A binder at this site has to cover exposed tryptophan rings and a leucine, spread over strands and loops, while also accommodating the acidic side chains and backbone polar groups among them. The target is a Nudix hydrolase domain-containing protein from Actinomycetota. All structures and binding outcomes here are computational predictions, not measurements.

Target sequence: MPGSGDGWITLASGRVMWGRYGAAGLLLCHRDDKATDRVLLARRAHWVHGGNGLWSVPGGAIDAEESPVEAALREFDEEIGAVPPGWRLAGIHEVVVEPGVWSYHTCCAFVDERPHYDATLSLENDEAQWWTIDELTDLPLFGPFEDALPDLLRILTAER

Starting binder, a 93-residue minibinder: SDDHFDIFSALVPQARELMEMLRRRQRKARRSNDDDDDEDEALIKKIVKKIIHILRMMADLIELLAANGMSPEDVEAMAATLEEVIDEFAEMQ

Co-folded model of the target and the binder:
């Protein structure tokens, strides 16, 4: 029986990380008929310390025997709401913190619709919105997401 | 490094903010006795689950840090803080 990924682990550096099997998040992208991309981000709730009020990709700890995509989909459903049917994976970006031990994965996927998620948000998120890529420059972004953004955009752009 | 204390210290106010949210929702539900109470009860359950999750994160972190050689004095201080937060939560039940 697969177990929860909830838990602290200690890296070789002595650093402590949440998530026994790493973490994954889901970056949904909608491309309209004019080839304008919009991505779904969530704003971290006011009570969350460390990045409260910052926009990021929803995600969390990977459970045992769960793929990063399975974790990303599960966490999105738990935190944001239903992923539109017909989604397709564009690619996975991995930030390796310690090889073979801990990484976080951003799973980039395309969808054919843009639901409004205001009614289904978990307590960890104050807001979820679809933003064009140009609009991201005006948002206060969670640092790790901002650092990954050039690589994430390359994944989305490579997908036609 | 001392980022372990920072992690623990950040969990305390998160638990306390959720407890304040819980207190406000419990007062609202007590005054109202209609269909809005089902939504309030569902929200109350979600808040309680999140508080318990954070308390477990704090407890597990203390055990990990103790096993990794953190001083007994620091372990005792963190445990006392966790016990205080647990007592605060218990008073709300």
């Amino acid at each position: 029986m697969p177990g929860s990924g909830d838990g602290w682990i200690t890296l070789a550096s002595g650093r402590v990380m949440w998530g026994r099997y790493g973490a994954a998040g889901l970056l949904l992208c909608h491309r309209d008929d004019k080839a304008t991309d919009r991505v779904l981000l969530a704003r971290r709730a006011h009570w969350v310390h460390g990045g409260n009020g910052l926009w990021s990709v929803p995600g969390g700890a990977i459970d045992a025997e769960e793929s990063p995509v399975e974790a990303a989909l599960r966490e999105f459903d738990e935190e944001i709401g239903a992923v539109p049917p017909g989604w397709r994976l564009a690619g996975i970006h991995e930030v390796v913190v310690e090889p073979g031990v801990w990484s976080y994965h951003t799973c980039c996927a395309f969808v054919d619709e843009r639901p409004h998620y205001d009614a289904t948000l978990s307590l960890e998120n104050d807001e979820a919105q679809w933003w064009t890529i140009d609009e991201l420059t005006d948002l206060p972004l969670f640092g790790p997401f901002e650092d990954a953004l050039p690589d994430l955009l390359r994944i989305l752009t490579a997908e036609r | 490094s001392d980022d372990h204390f920072d992690i623990f210290s950040a969990l305390v106010p998160q638990a306390r903010e959720l407890m304040e949210m819980l207190r406000r929702r419990q007062r609202k539900a007590r005054r109202s006795n209609d269909d809005d109470d089902d939504e309030d009860e569902a929200l109350i359950k979600k808040i309680v689950k999140k508080i318990i999750h954070i308390l477990r994160m704090m407890a597990d972190l203390i055990e990990l840090l103790a096993a990794n050689g953190m001083s007994p004095e620091d372990v005792e201080a963190m445990a006392a803080t966790l016990e205080e937060v647990i007592d605060e939560f218990a008073e709300m039940q």

The binder uses two helices, with positions 4 to 21 on the first and 43 to 68 on the second. Residues are the binder's unless labelled as the target's. Each variant is compared with the reference, the best design so far, and its substitutions are kept only if it becomes the new reference.

The first variant combines L18→F, M57→Y and L61→W. L18 lies against target W47, M57 against target W8 and W18, and L61 against target W8. It scores far below the reference, with no reliable binding pose. Three larger rings may crowd the tryptophans.

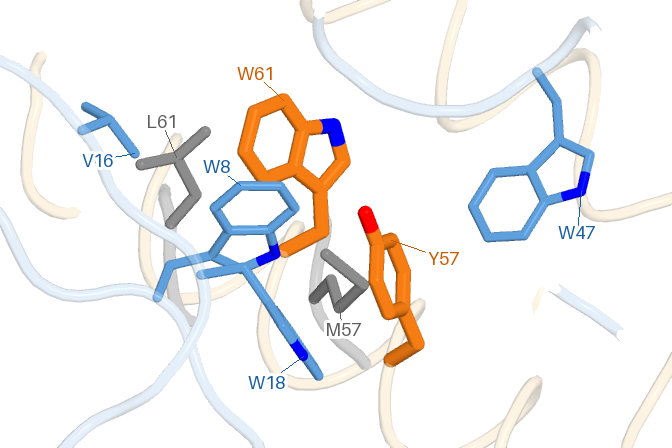
M57→Y and L61→W near target W8, V16, W18 and W47, with old side chains gray, new ones orange and target residues blue. These views use one predicted model apiece and draw its polar contacts as dashes; a bond that most other predictions lack is treated as absent in the text.

Q14→I replaces a glutamine touching the target's W47, V48 and H49 loop, while D60→E lengthens an acid that grazes target W8. The pair is predicted to be severely damaging, and the complex cannot be modelled with confidence. Perhaps that loop needs a polar partner.

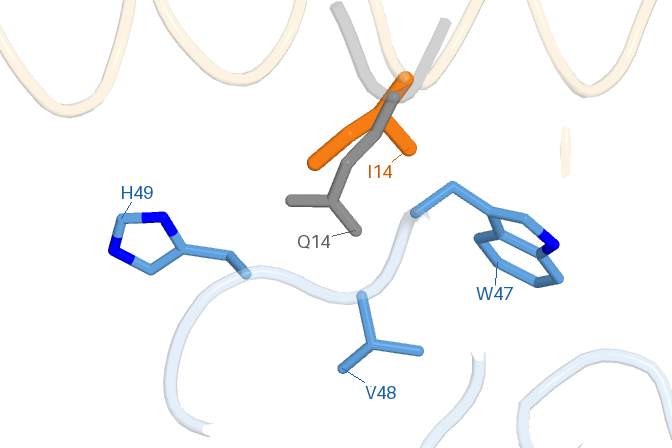
Q14→I beside target W47, V48 and H49.

M57→D comes with N68→H, at an asparagine hydrogen-bonded to target T10. The modelled interaction gets much weaker, leaving no dependable pose. A short carboxylate between target W8 and W18 would probably be costly to shield from water.

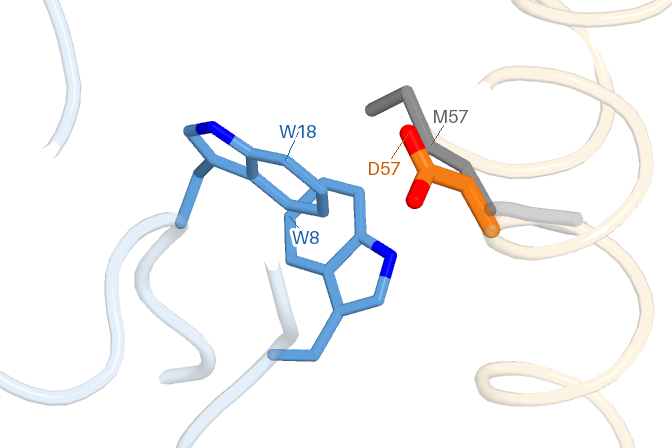
M57→D with target W8 and W18.

E17→R and K50→A alter two residues flanking target W47, and K50 also forms a salt bridge with target E124. This variant is predicted to bind worse. R17 keeps the ring contact and hydrogen-bonds to the backbone of target W47, but A50 reaches nothing consistently. Losing the long side chain at 50 may outweigh the new bond.

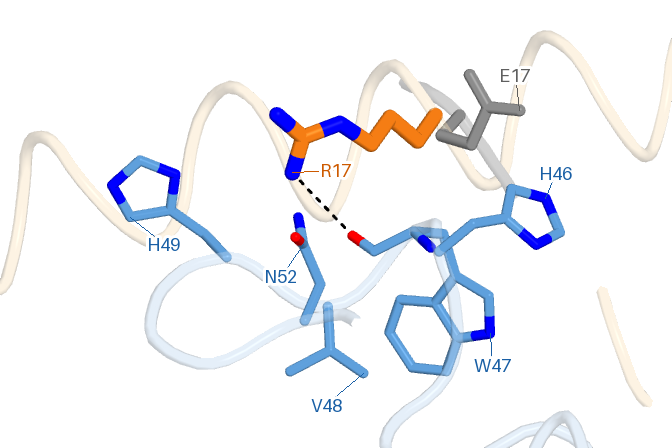
E17→R near target H46, W47, V48, H49 and N52.

E17→D and L61→V shorten side chains resting on target W47 and W8, respectively. Together they are predicted to diminish binding sharply. No trustworthy pose emerges, possibly because both rings lose cover.

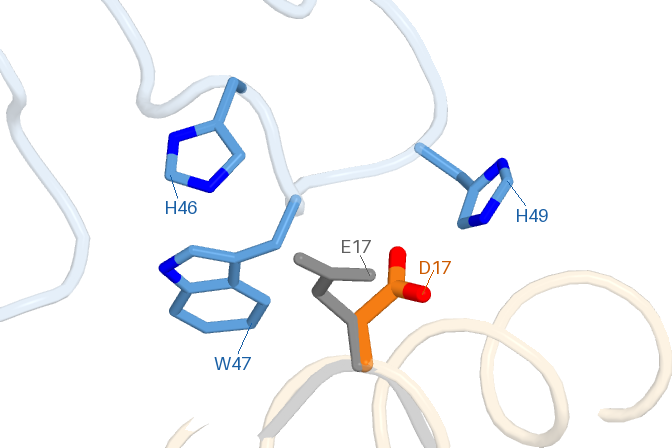
E17→D, overlaid on the reference pose, with target H46, W47 and H49.

I7→M and L61→Q change two partners of target W8, and Q14→E puts a charge by the target's W47 loop. The result scores far below the reference and has no convincing pose. An amide replacing leucine against the ring is one plausible cost.

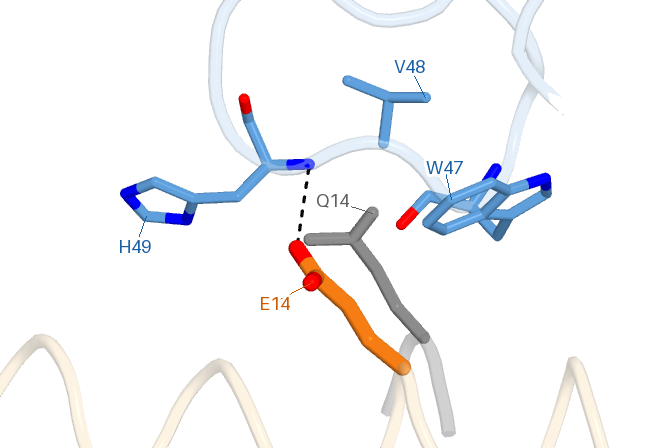
Q14→E beside target W47, V48 and H49.

L18→M and I47→Y replace branched side chains that meet target W47 and L123, respectively. Predicted binding is far worse. The binder's placement becomes uncertain, so there are no contacts to explain why.

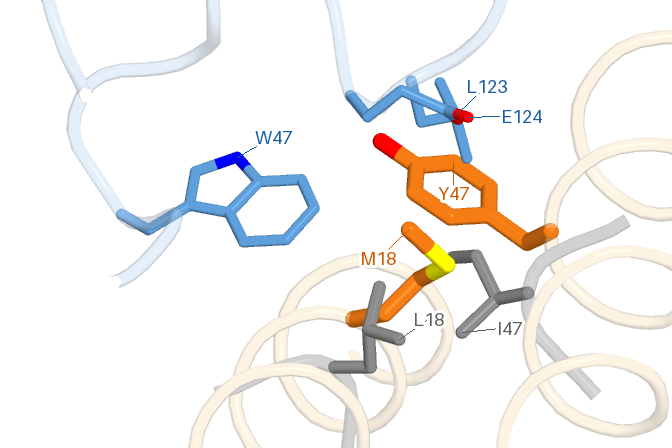
L18→M and I47→Y near target W47, L123 and E124.

L18→V, M57→D and L61→Y revisit the positions facing target W47, W18 and W8. The combination is predicted to be highly damaging, without a credible pose. It removes nonpolar surface at 18 and 57 and adds bulk at 61, and any of these could be responsible.

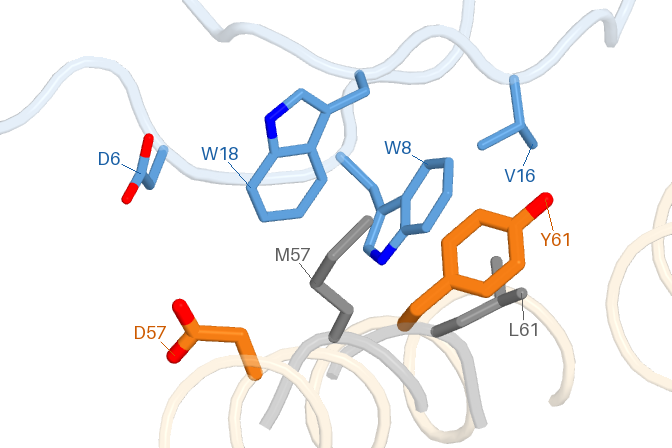
M57→D and L61→Y, overlaid on the reference pose, with target D6, W8, V16 and W18.

P13→L changes a residue with no lasting target contact, and M21→Y one that brushes target W47 and L123. The pair is predicted to be tolerated, scoring about level, so the reference stays. L13 remains out of contact and Y21 only skims target L123, so neither seems to add useful surface.

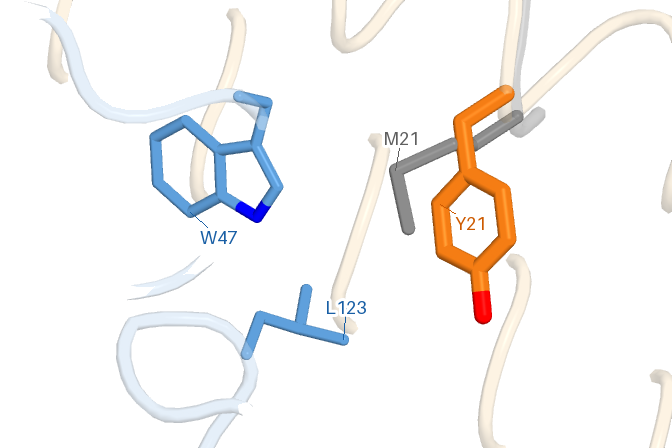
M21→Y with target W47 and L123.

L11→Q affects a leucine at the edge of target W8, and H53→I a histidine lying against target W18. The modelled interaction gets far weaker, and no pose is reliable. These positions may need the opposite polarities, though the variant cannot separate them.

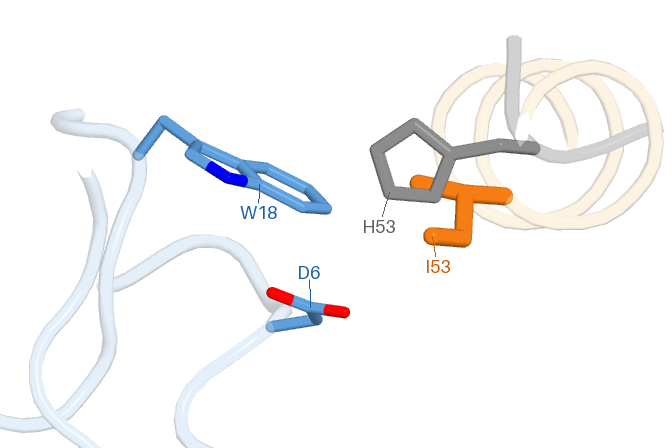
H53→I near target D6 and W18.

L18→I reshapes a partner of target W47, while L43→G removes a side chain grazing target L123. This scores below the reference. I18 still meets the tryptophan and M21 gains contact with both target residues, but G43 loses touch. Glycine may also loosen the helix.

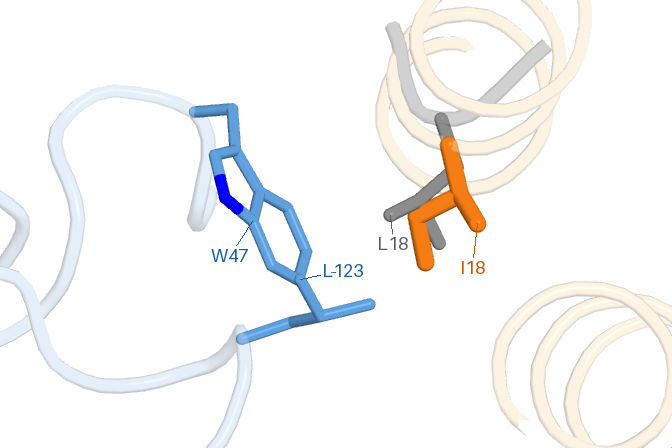
L18→I with target W47 and L123.

Q14→M, at the target's W47 loop, is paired with K46→R, at a lysine just reaching target L123. They are predicted to diminish binding. R46 hydrogen-bonds to the backbone of target L121, but M14 retains only target W47, losing V48 and H49. Like the isoleucine result, this suggests that a nonpolar residue suits position 14 poorly.

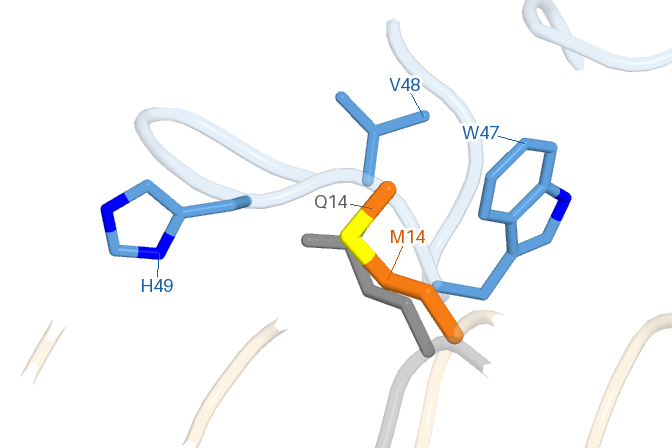
Q14→M beside target W47, V48 and H49.

A10→G trims a contact with target H49, and L64→H replaces a leucine against target W8 and V16. This variant is predicted to bind better and becomes the reference. H64 touches target W8 and I9 and hydrogen-bonds to target T10, while G10 only brushes target H49. I7, L11 and M21 gain contacts with target V16, W8 and W47, respectively, while H53 eases off target W18 and N68 loses its hydrogen bond. Histidine plausibly suits this strand by offering both a flat ring and polar nitrogens, although G10 may also help the binder settle.

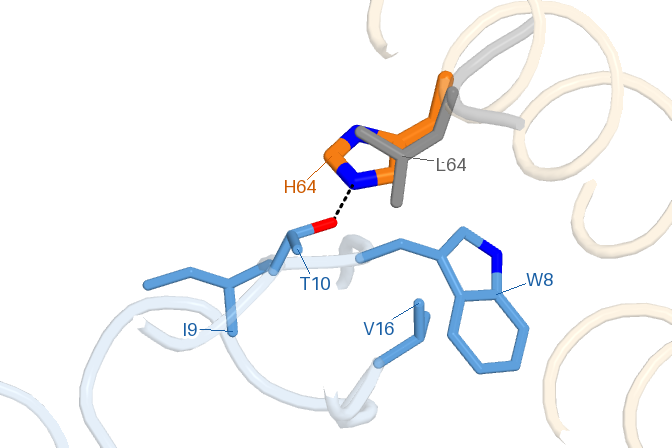
L64→H with target W8, I9, T10 and V16.

P13→S, Q14→D and I54→K come next. P13 has no persistent contact, I54 skims target W47, and Q14 now supplements its loop contacts with a hydrogen bond to the backbone of target H49. The trio is predicted to be advantageous and is carried forward. D14 keeps that bond and the target W47 contact, S13 and K54 make no stable contacts, and K50 shifts from target W47 toward L123. The contacts do not explain the gain. Aspartate may fit where the longer glutamate, in different company, did not.

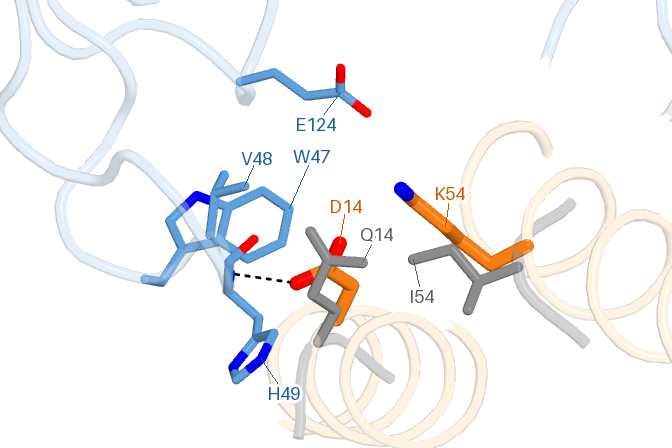
Q14→D and I54→K near target W47, V48, H49 and E124.

S13→D changes a residue clear of the target, and L61→I rearranges the leucine on target W8. The variant scores far below the reference. Yet I61 still touches the ring, D13 grazes target H49, and H53 gains a hydrogen bond to target D6, so the contacts offer no clear cause. Every variant replacing L61 has fared badly, hinting that its exact shape matters, but none changed it alone.

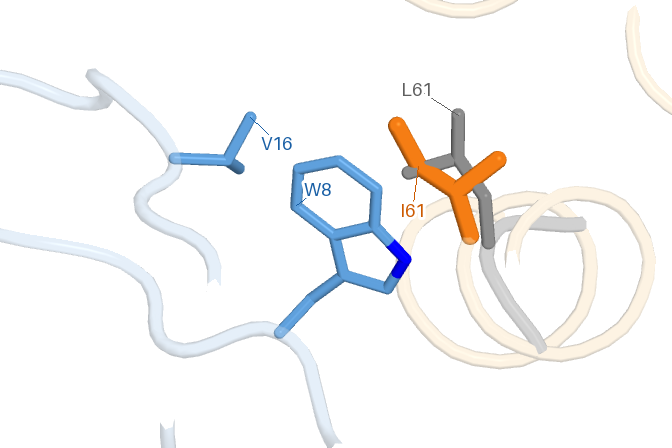
L61→I with target W8 and V16.

D6→E lengthens a binder acid just touching target H49. It comes with M57→Q, where methionine contacts target W8 and W18 and the main chain hydrogen-bonds to W8. Predicted binding is essentially unchanged, and the reference stands. E6 falls out of contact, while Q57 keeps the hydrogen bond and target W18 but loses close contact with the W8 ring. A flexible, neutral side chain of similar length apparently suffices here.

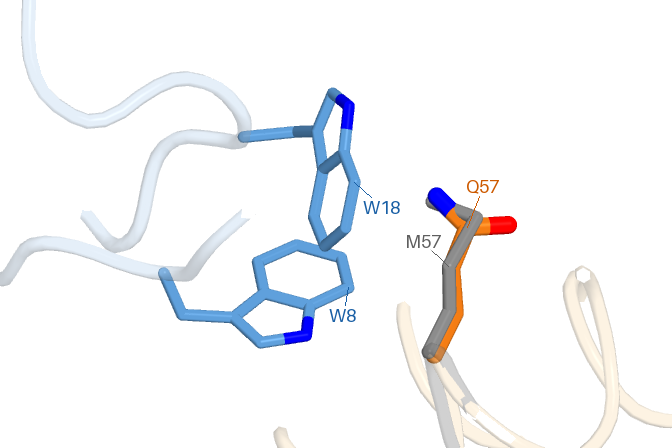
M57→Q with target W8 and W18.

I47→H alters a partner of target L123, and N68→P a residue now only brushing target T10. The modelled interaction gets weaker. H47 still meets that leucine, P68 loses contact, and L43 picks up target L121. A polar ring may match leucine less well, or proline may disturb the helix.

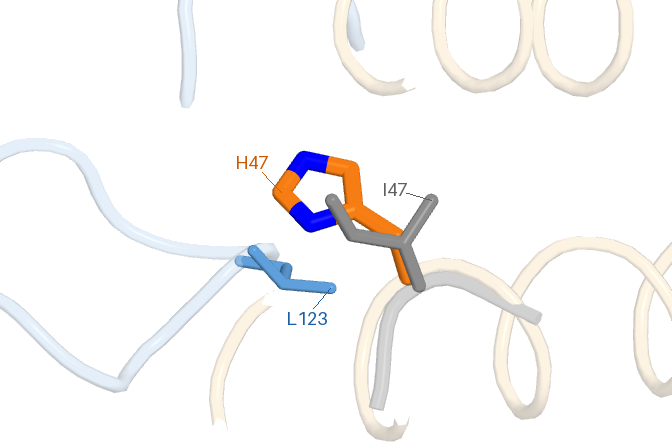
I47→H with target L123.

K50→L replaces a lysine that touches target L123 and forms salt bridges with target E79 and E124. Alongside it, H53→R changes a histidine grazing target D6 and W18. The pair is predicted to boost binding and becomes the reference. L50 rests on target L123, as L43 now does, and R53 forms a salt bridge with target D6. Better nonpolar cover and a new ion pair may together repay the lost bridges. The earlier alanine at 50 is probably too short for that cover, and isoleucine at 53 has no charge to offer.

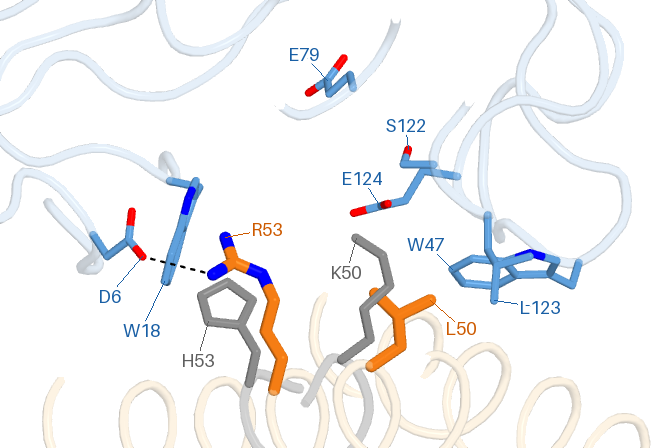
K50→L and H53→R near target D6, W18, W47, E79, L123 and E124.

This is the best design overall, carrying A10→G, P13→S, Q14→D, K50→L, H53→R, I54→K and L64→H. It scores far above the start, with a confidently predicted interface.

Final sequence: SDDHFDIFSGLVSDARELMEMLRRRQRKARRSNDDDDDEDEALIKKIVKLIIRKLRMMADLIEHLAANGMSPEDVEAMAATLEEVIDEFAEMQ

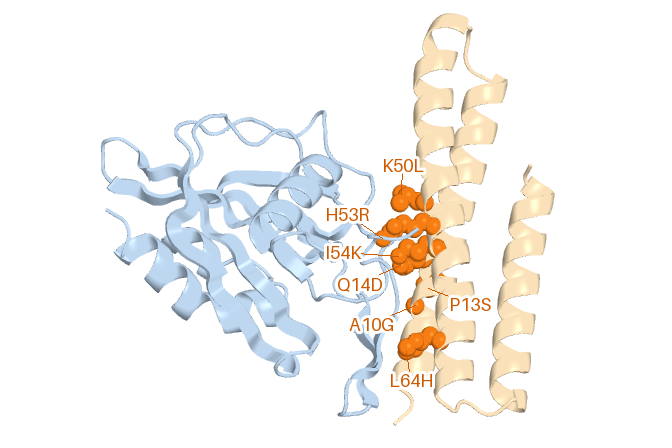
The whole final complex, with the target pale blue, the binder pale orange and side chains that differ from the start as orange spheres.

The predictions favor a binder that covers the target's tryptophans with mostly aliphatic side chains. Target W8 takes I7, L11, L61 and a flexible, neutral residue at 57, either methionine or glutamine, which also reaches target W18. Target W47 takes E17, L18 and M21, with a short polar residue at 14 bonding to the nearby backbone. Leucines at 43 and 50 suit target L123. Around these patches, the models favor histidine at 64 for the target's W8 to T10 strand and arginine at 53 for target D6.

They argue against replacing L61 or L18, against aspartate or tyrosine at 57, nonpolar residues or glutamate at 14, rings at 47, and stripping the side chains at 43 or 50. Since every variant changed several positions, these preferences are inferences from combinations.